The target is an integron-associated effector binding protein domain-containing protein from Bacillota.

Target sequence: MINAHNIRFVQIPAMTVASIQCISTSPERDSLKAVIDFMGDIKLDNKISLIRHFGYVPQFDKCGNADIDIFERLIAIPENIEISEPFVKKIFPGGLYAACTVPIGFFDRVSKLKDIICAMPNYELVDNGQFDVIEEYLNPWNFSSYCIKQFFTDTQIDILVKVRKLYYII

Starting antibody Fv, with heavy (HC) and light (LC) chains each numbered sequentially: VH: QVQLQESGPGLVKPSETLSLTCSVSGGSISGQVLTWIRQPPGKGLEWVGYIFDSGSAYYNPSLKSRITISVAPSKNHFSLELTSMTAADTAVYYCARSDPDTFQALAYWGQGTLVTVSS VL: DIVMTQSPVSLPVTPGEPASISCNSSQSLKRRKWPDFLDWYLQKPGQSPKLMIYLVSDRAFGVPDRFSGSGSGTDFTLKISRVEAEDVGVYYCMQSLQVPETFGPGTRVDIK

Co-folded model of the target and the binder:
Amino acid sequence: MINAHNIRFVQIPAMTVASIQCISTSPERDSLKAVIDFMGDIKLDNKISLIRHFGYVPQFDKCGNADIDIFERLIAIPENIEISEPFVKKIFPGGLYAACTVPIGFFDRVSKLKDIICAMPNYELVDNGQFDVIEEYLNPWNFSSYCIKQFFTDTQIDILVKVRKLYYII
Amino acid sequence: QVQLQESGPGLVKPSETLSLTCSVSGGSISGQVLTWIRQPPGKGLEWVGYIFDSGSAYYNPSLKSRITISVAPSKNHFSLELTSMTAADTAVYYCARSDPDTFQALAYWGQGTLVTVSS
Amino acid sequence: DIVMTQSPVSLPVTPGEPASISCNSSQSLKRRKWPDFLDWYLQKPGQSPKLMIYLVSDRAFGVPDRFSGSGSGTDFTLKISRVEAEDVGVYYCMQSLQVPETFGPGTRVDIK
Repeated sequence: MINAHNIRFVQIPAMTVASIQCISTSPERDSLKAVIDFMGDIKLDNKISLIRHFGYVPQFDKCGNADIDIFERLIAIPENIEISEPFVKKIFPGGLYAACTVPIGFFDRVSKLKDIICAMPNYELVDNGQFDVIEEYLNPWNFSSYCIKQFFTDTQIDILVKVRKLYYII
Repeated sequence: QVQLQESGPGLVKPSETLSLTCSVSGGSISGQVLTWIRQPPGKGLEWVGYIFDSGSAYYNPSLKSRITISVAPSKNHFSLELTSMTAADTAVYYCARSDPDTFQALAYWGQGTLVTVSS
Repeated sequence: DIVMTQSPVSLPVTPGEPASISCNSSQSLKRRKWPDFLDWYLQKPGQSPKLMIYLVSDRAFGVPDRFSGSGSGTDFTLKISRVEAEDVGVYYCMQSLQVPETFGPGTRVDIK
């Protein structure tokens, strides 16, 4: 259950990410399969000890259409790594985020987080463009040993929304 | 072709422990869901539990205190132990493995082995 | 736990005629942008179960196109457009959305 006691405020750095959008009847599944294949191809094992993985529902596809079956995944990568289609480089927006940790499968908690933030006197939501509400998948990923079902079963996530702290002069 | 074969005793005394092994040939267990299912004679299918090759296992809550599922990746095997057997545990026991092409579905099944708990 | 139900319990058929089997889940098998986690298995007499349909409508390798699956959420259907003698057995639906994974009670298809 999300409530004010379960919310953390964390500073997240801007980072280069490899991004994949999937438009399909099962975009969360399809995008995860693409990420697993991508991680097998780029051989990052001796350069990165921990890989950050994010997901979100874009408001629009590449052509600006809304209300479609779309999901986007973001994988933190070194700035100098070359990537190829279907992945593109983007910048994960750095800043202050409200975060709440939930098990995967508790997807209906997102709107409650925003409502709680709006009720807090010392914080306000920030327009984060297409990165409105972001999930970060917290379990360590060894893509060579994880199947998609294990991801589905074992993963805990942070629900992230970008915020600004409000300061008062007395 | 991927083939699975259950092995273990066909007869177990009440209160003893059942130990079954599933041997997988023609394909790796790496990255797959490794599942035990049972079927009492004349009844439907009951999911017992599954394990990943990492050793993470998940059990039917109705059996959880009595089940241990384990994996031996070097032998391409996985195993079931079920303690404190009773007549209600008499069933055909199947092992099964997923396939990447069918996502989470159980594409490969063993032939099944009947385990009888004699009174 | 997600309870699976099936109807009918028994379905006598004449070869060449269509057959339809219903499966219902006590909770939605829909998970946001994931597929519905509903599979179908056939257990022929004296044999192990065999995967027929996965993710509601996708046929497993080697399954004839006379088998089709449909549905969403809580209500699912397996259809056989023209039943053949080799199609006899017990059909089980199964949800793989959450632990414990659960089967329906089965529908027995027999030749009249």

All structures and binding effects described here come from computation, not from experiment.

## Trial 1: LC 32

Q: In CDR-L1 of the starting design, our initial reference, LC Arg32 forms salt bridges with target Glu28 and Glu135 and lies against Phe107. What does LC Arg32→Ser do?

A: The modelled interaction gets weaker, and the substitution is dropped. No reliable binding pose emerges, probably because serine has neither the reach nor the charge to pair with these glutamates.

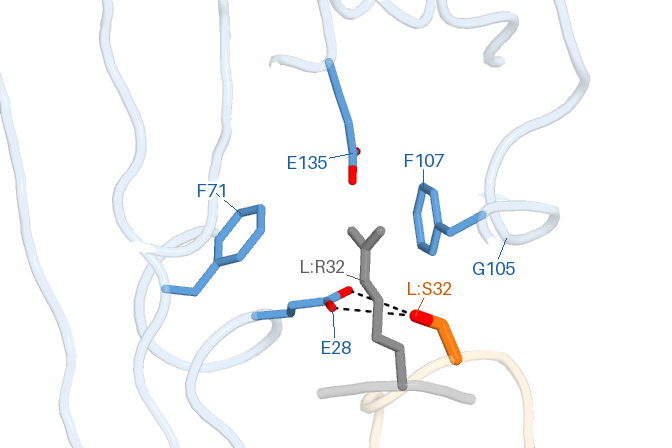
LC Arg32→Ser near target Glu28, Phe107 and Glu135, with the old side chain gray, the new one orange and target residues blue. Throughout, dashed lines are the polar contacts of just the one model drawn; the discussion ignores those that don't recur across predictions.

## Trial 2: HC 103

Q: HC Phe103, in CDR-H3, rests on target Arg29 and Ile148. How does HC Phe103→Leu fare?

A: It weakens the modelled interaction, so the reference stands. The antibody cannot be placed with confidence. Branched leucine may suit this spot less well than a flat ring, but no dependable contacts show why.

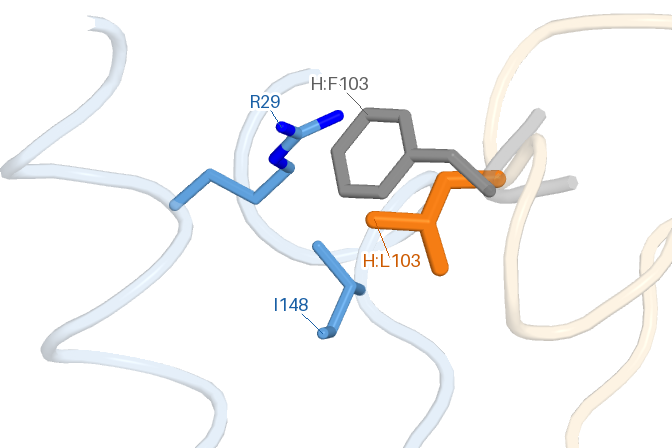
HC Phe103→Leu beside target Arg29 and Ile148.

## Trial 3: HC 53 and 103

Q: HC Asp53, in CDR-H2, only grazes target Ser145, while HC Phe103 contacts Arg29 and Ile148. What follows from HC Asp53→Gly/Phe103→Tyr?

A: The modelled interaction gets weaker, and neither substitution is kept. The pose is uncertain. Glycine could loosen CDR-H2, or the tyrosine hydroxyl could be awkward to accommodate, and this trial cannot separate the two.

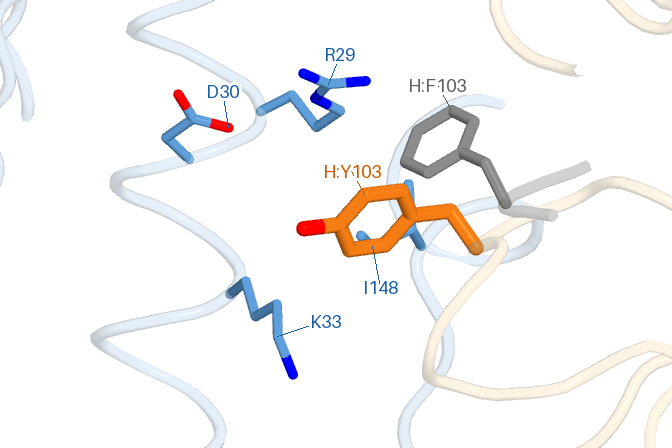
HC Phe103→Tyr with target Arg29, Asp30, Lys33 and Ile148.

## Trial 4: LC 31

Q: LC Arg31, in CDR-L1, lies against target Gly105 and Phe152. What happens with LC Arg31→Tyr?

A: The modelled interaction gets stronger, and this design becomes the reference. Tyrosine keeps those contacts and adds target Phe107. This greasy patch probably prefers an uncharged, hydrophobic partner. The heavy chain also shifts, with HC Phe52 leaving target Cys147 for Thr153 and Asp154, and HC Ser54 moving its hydrogen bond from Gln150 to Asp154.

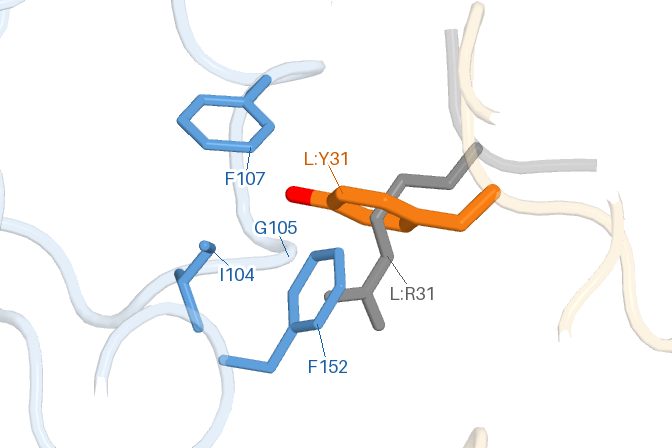
LC Arg31→Tyr among target Ile104, Gly105, Phe107 and Phe152.

## Trial 5: LC 58

Q: LC Asp58, in CDR-L2, makes a salt bridge with target Arg29. What is the effect of LC Asp58→Ser?

A: A weaker modelled interaction leaves the reference in place. Serine hardly reaches target Arg29, and the lost charge pair is the likely cost. A new hydrogen bond from HC Asp53 to target Asn142 does not make up for it.

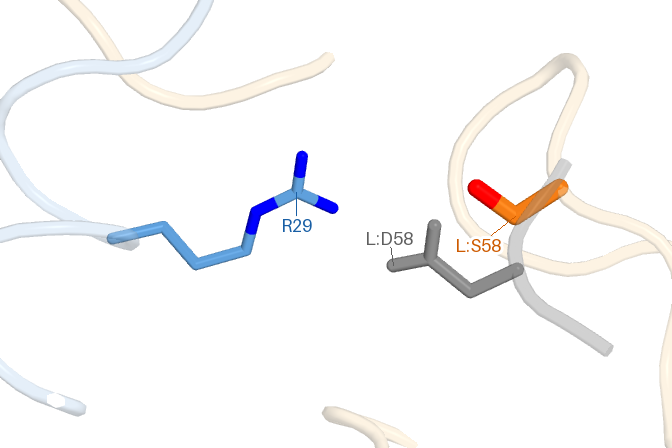
LC Asp58→Ser next to target Arg29.

## Trial 6: HC 105

Q: HC Ala105, in CDR-H3, just brushes target Lys149. Does HC Ala105→Pro make a difference?

A: The modelled interaction stays about the same, and alanine is retained. Proline makes no lasting target contact. HC Tyr50 gains a hydrogen bond to target Thr153, while HC Ser54 and Ser56 lose theirs to Asp154. There seems to be little at stake at this position.

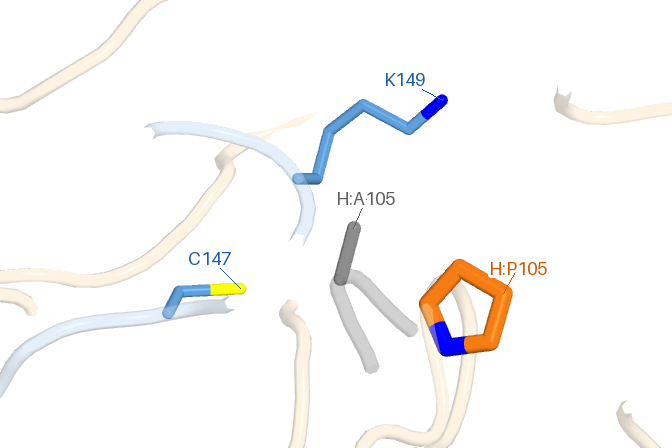
HC Ala105→Pro near target Cys147 and Lys149.

## Trial 7: HC 52 and LC 97

Q: HC Phe52, in CDR-H2, covers target Lys149, Gln150, Thr153 and Asp154. LC Leu97, in CDR-L3, skims target Lys149. How does HC Phe52→Val/LC Leu97→Asn turn out?

A: The pair makes the modelled interaction weaker and is discarded. No trustworthy pose is found. Valine may be too short to cover this surface, though the polar asparagine could equally be responsible.

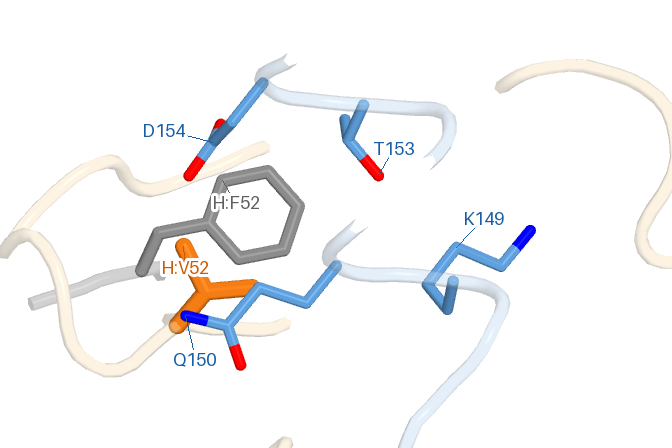
HC Phe52→Val with target Lys149, Gln150, Thr153 and Asp154.

## Trial 8: HC 52 and LC 31

Q: HC Phe52 spans target Lys149, Gln150, Thr153 and Asp154, and LC Tyr31 meets target Gly105, Phe107 and Phe152. What comes of HC Phe52→Leu/LC Tyr31→Trp?

A: There is little change in the modelled interaction, so the reference holds. Leucine keeps only target Thr153 and Asp154, and tryptophan trades Phe107 for Ile104. HC Pro100 now meets target Tyr146, and LC Arg32 hydrogen-bonds to the backbone of target Ile104. Both substitutions may be tolerated, or one may offset the other.

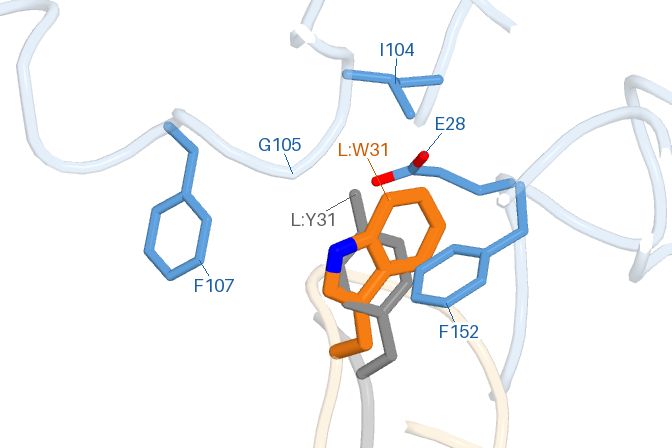
LC Tyr31→Trp among target Ile104, Gly105, Phe107 and Phe152.

## Trial 9: LC 31

Q: LC Tyr31 sits against target Gly105, Phe107 and Phe152. What about LC Tyr31→Leu alone?

A: The modelled interaction is essentially unchanged, and tyrosine stays. Leucine touches only target Phe152. HC Gln104 picks up target Ile148 and Lys149, while heavy-chain contacts with Asp154 thin out. Hydrophobic contact with target Phe152 therefore seems to matter more here than a ring does.

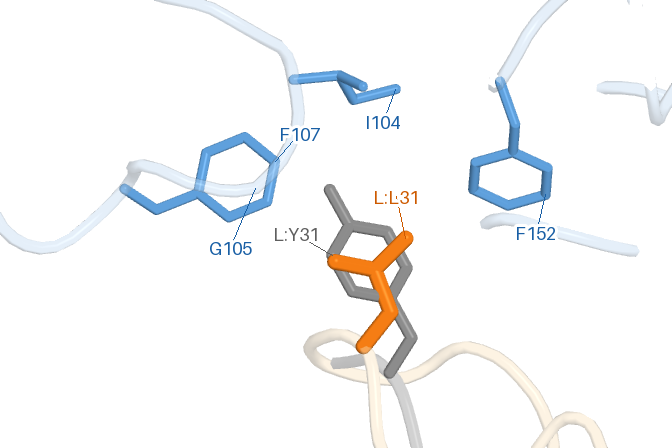
LC Tyr31→Leu with target Ile104, Gly105, Phe107 and Phe152.

## Trial 10: LC 32 and 58

Q: LC Arg32 pairs with target Glu28 and Glu135 and touches Phe107, while LC Asp58 pairs with target Arg29. What does LC Arg32→His/Asp58→Gly bring?

A: The modelled interaction gets much weaker, and the reference is kept. The model settles on no credible pose. Histidine is shorter than arginine and mostly neutral, and glycine has no side chain, so the salt bridges are probably lost at both sites. This agrees with trials 1 and 5, although each substitution's share is unknown.

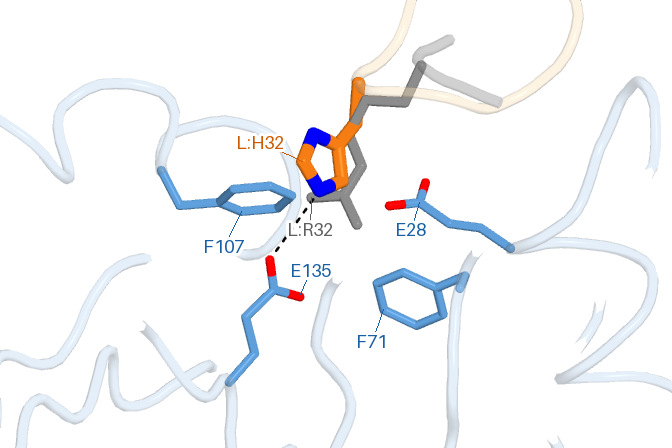
LC Arg32→His near target Glu28, Phe71, Phe107 and Glu135.

## Trial 11: LC 55

Q: LC Leu55, in CDR-L2, leans on target Arg29. What is the result of LC Leu55→Phe?

A: This strengthens the modelled interaction and gives a new reference. Phenylalanine contacts the same arginine, and its ring plausibly offers a broader surface or a cation–π interaction. The gain comes despite losses elsewhere, including LC Tyr31's contact with target Phe107 and LC Trp34's hydrogen bond to target Glu28.

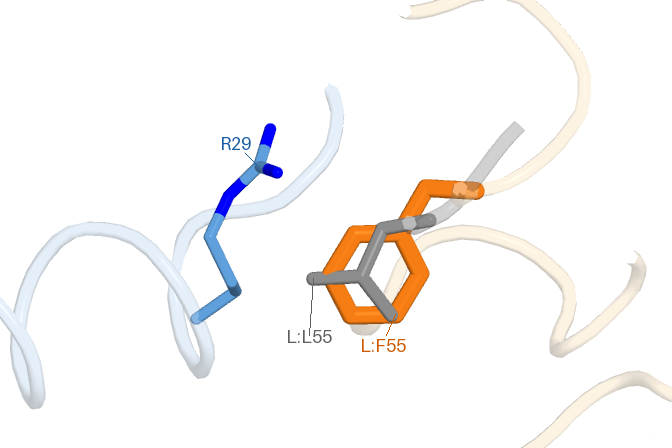
LC Leu55→Phe beside target Arg29.

## Trial 12: HC 103 and LC 34

Q: HC Phe103 now contacts target Arg29, Lys33, Ile36 and Ile148. LC Trp34, in CDR-L1, nestles against target Glu28, Arg29, Leu32, Ile148 and Phe152. How does HC Phe103→Trp/LC Trp34→His perform?

A: A far weaker modelled interaction results, and both substitutions are set aside. Histidine loses target Leu32 and Ile148, and the new tryptophan loses Ile36. Also gone are HC Asp101's salt bridge with target Lys33 and LC Lys33's backbone-to-backbone hydrogen bond with target Glu28. The small, polar histidine probably underfills a hydrophobic site, but added bulk at HC 103 may contribute too.

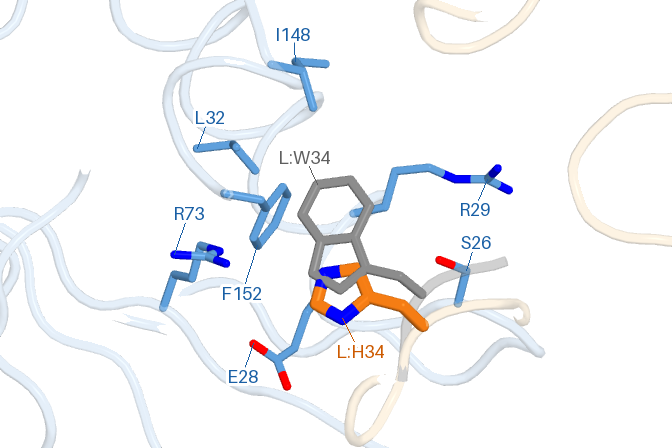
LC Trp34→His among target Glu28, Arg29, Leu32, Ile148 and Phe152.

## Trial 13: LC 96

Q: LC Ser96, in CDR-L3, hydrogen-bonds through its backbone to target Lys149. What does LC Ser96→Thr change?

A: The modelled interaction gets stronger, and threonine joins the reference. The backbone bond persists, and LC Trp34 regains its hydrogen bond to target Glu28. Threonine's branched side chain may steady the loop, though its own target contacts do not explain the gain.

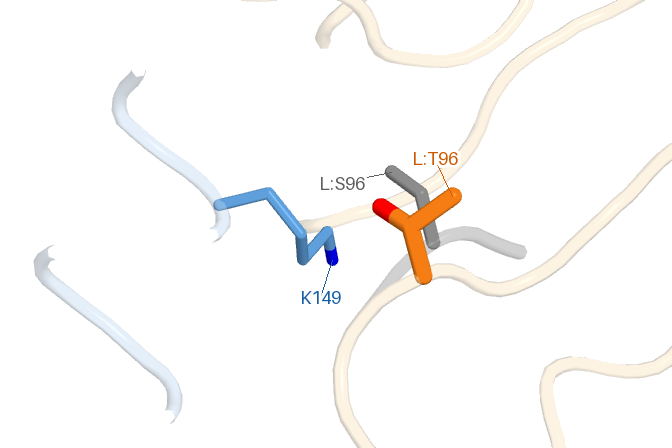
LC Ser96→Thr next to target Lys149.

## Trial 14: HC 98 and 103

Q: In CDR-H3, HC Ser98 lightly touches target Cys147, and HC Phe103 lies on Arg29, Lys33, Ile36 and Ile148. Where does HC Ser98→Gly/Phe103→Gly lead?

A: It leads to a stronger modelled interaction, and both substitutions are carried forward. HC Gly98 has no persistent target contact, HC Gly103 only grazes target Ile148 and Lys149, and LC Trp34 gains target Phe151. A smaller, more flexible CDR-H3 may let the light chain settle better. Neither glycine is tested alone, and the contacts leave open why this pair helps when leucine at HC 103 does not.

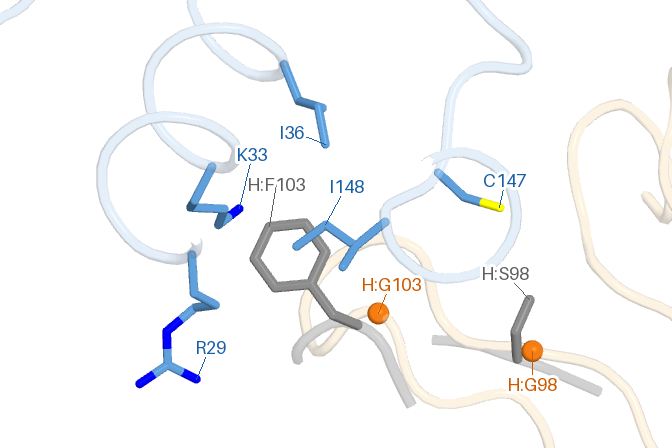
HC Ser98→Gly/Phe103→Gly with target Arg29, Lys33, Ile36, Cys147 and Ile148.

## What this target wants

The best design comes from trial 14 and carries HC Ser98→Gly/Phe103→Gly and LC Arg31→Tyr/Leu55→Phe/Ser96→Thr. Its modelled interaction is much stronger than the starting design's, and its interface is predicted with confidence.

Final sequence: VH: QVQLQESGPGLVKPSETLSLTCSVSGGSISGQVLTWIRQPPGKGLEWVGYIFDSGSAYYNPSLKSRITISVAPSKNHFSLELTSMTAADTAVYYCARGDPDTGQALAYWGQGTLVTVSS VL: DIVMTQSPVSLPVTPGEPASISCNSSQSLKYRKWPDFLDWYLQKPGQSPKLMIYFVSDRAFGVPDRFSGSGSGTDFTLKISRVEAEDVGVYYCMQTLQVPETFGPGTRVDIK

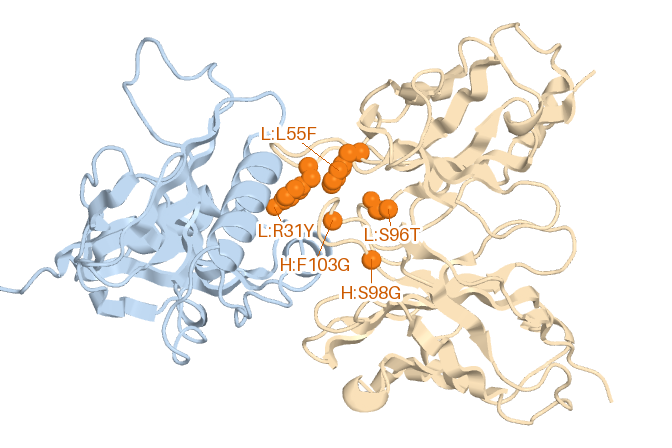
The final complex, with the target pale blue, the binder pale orange and side chains that differ from the start shown as orange spheres.

The predictions favor complementary charges around the target helix bearing Glu28 and Arg29. LC Arg32 pairs with target Glu28 and Glu135, and LC Asp58 with target Arg29, which also prefers phenylalanine to leucine at LC 55. LC Lys33, never varied, binds target Asp69 and the Glu28 backbone.

Around target Phe152, they favor hydrophobic side chains: tyrosine or leucine at LC 31, and a large tryptophan at LC 34 that also reaches target Leu32, Ile148 and Phe151.

Target Lys149 is held by a salt bridge from LC Glu101 and by the backbone of LC 96, where threonine is preferred to serine. HC Tyr50, Phe52 and Tyr58 cover the surface from target Lys149 to Asp154, with HC Ser54 and Ser56 donating hydrogen bonds to Asp154. Of these heavy-chain positions, only 52 is tested.

The predictions argue against removing the charge at LC 32 or LC 58 and, less certainly because those substitutions come in pairs, against histidine at LC 34 or valine at HC 52. At HC 103, designs with leucine, tyrosine or tryptophan all lose ground, and the predictions favor glycine together with HC Gly98.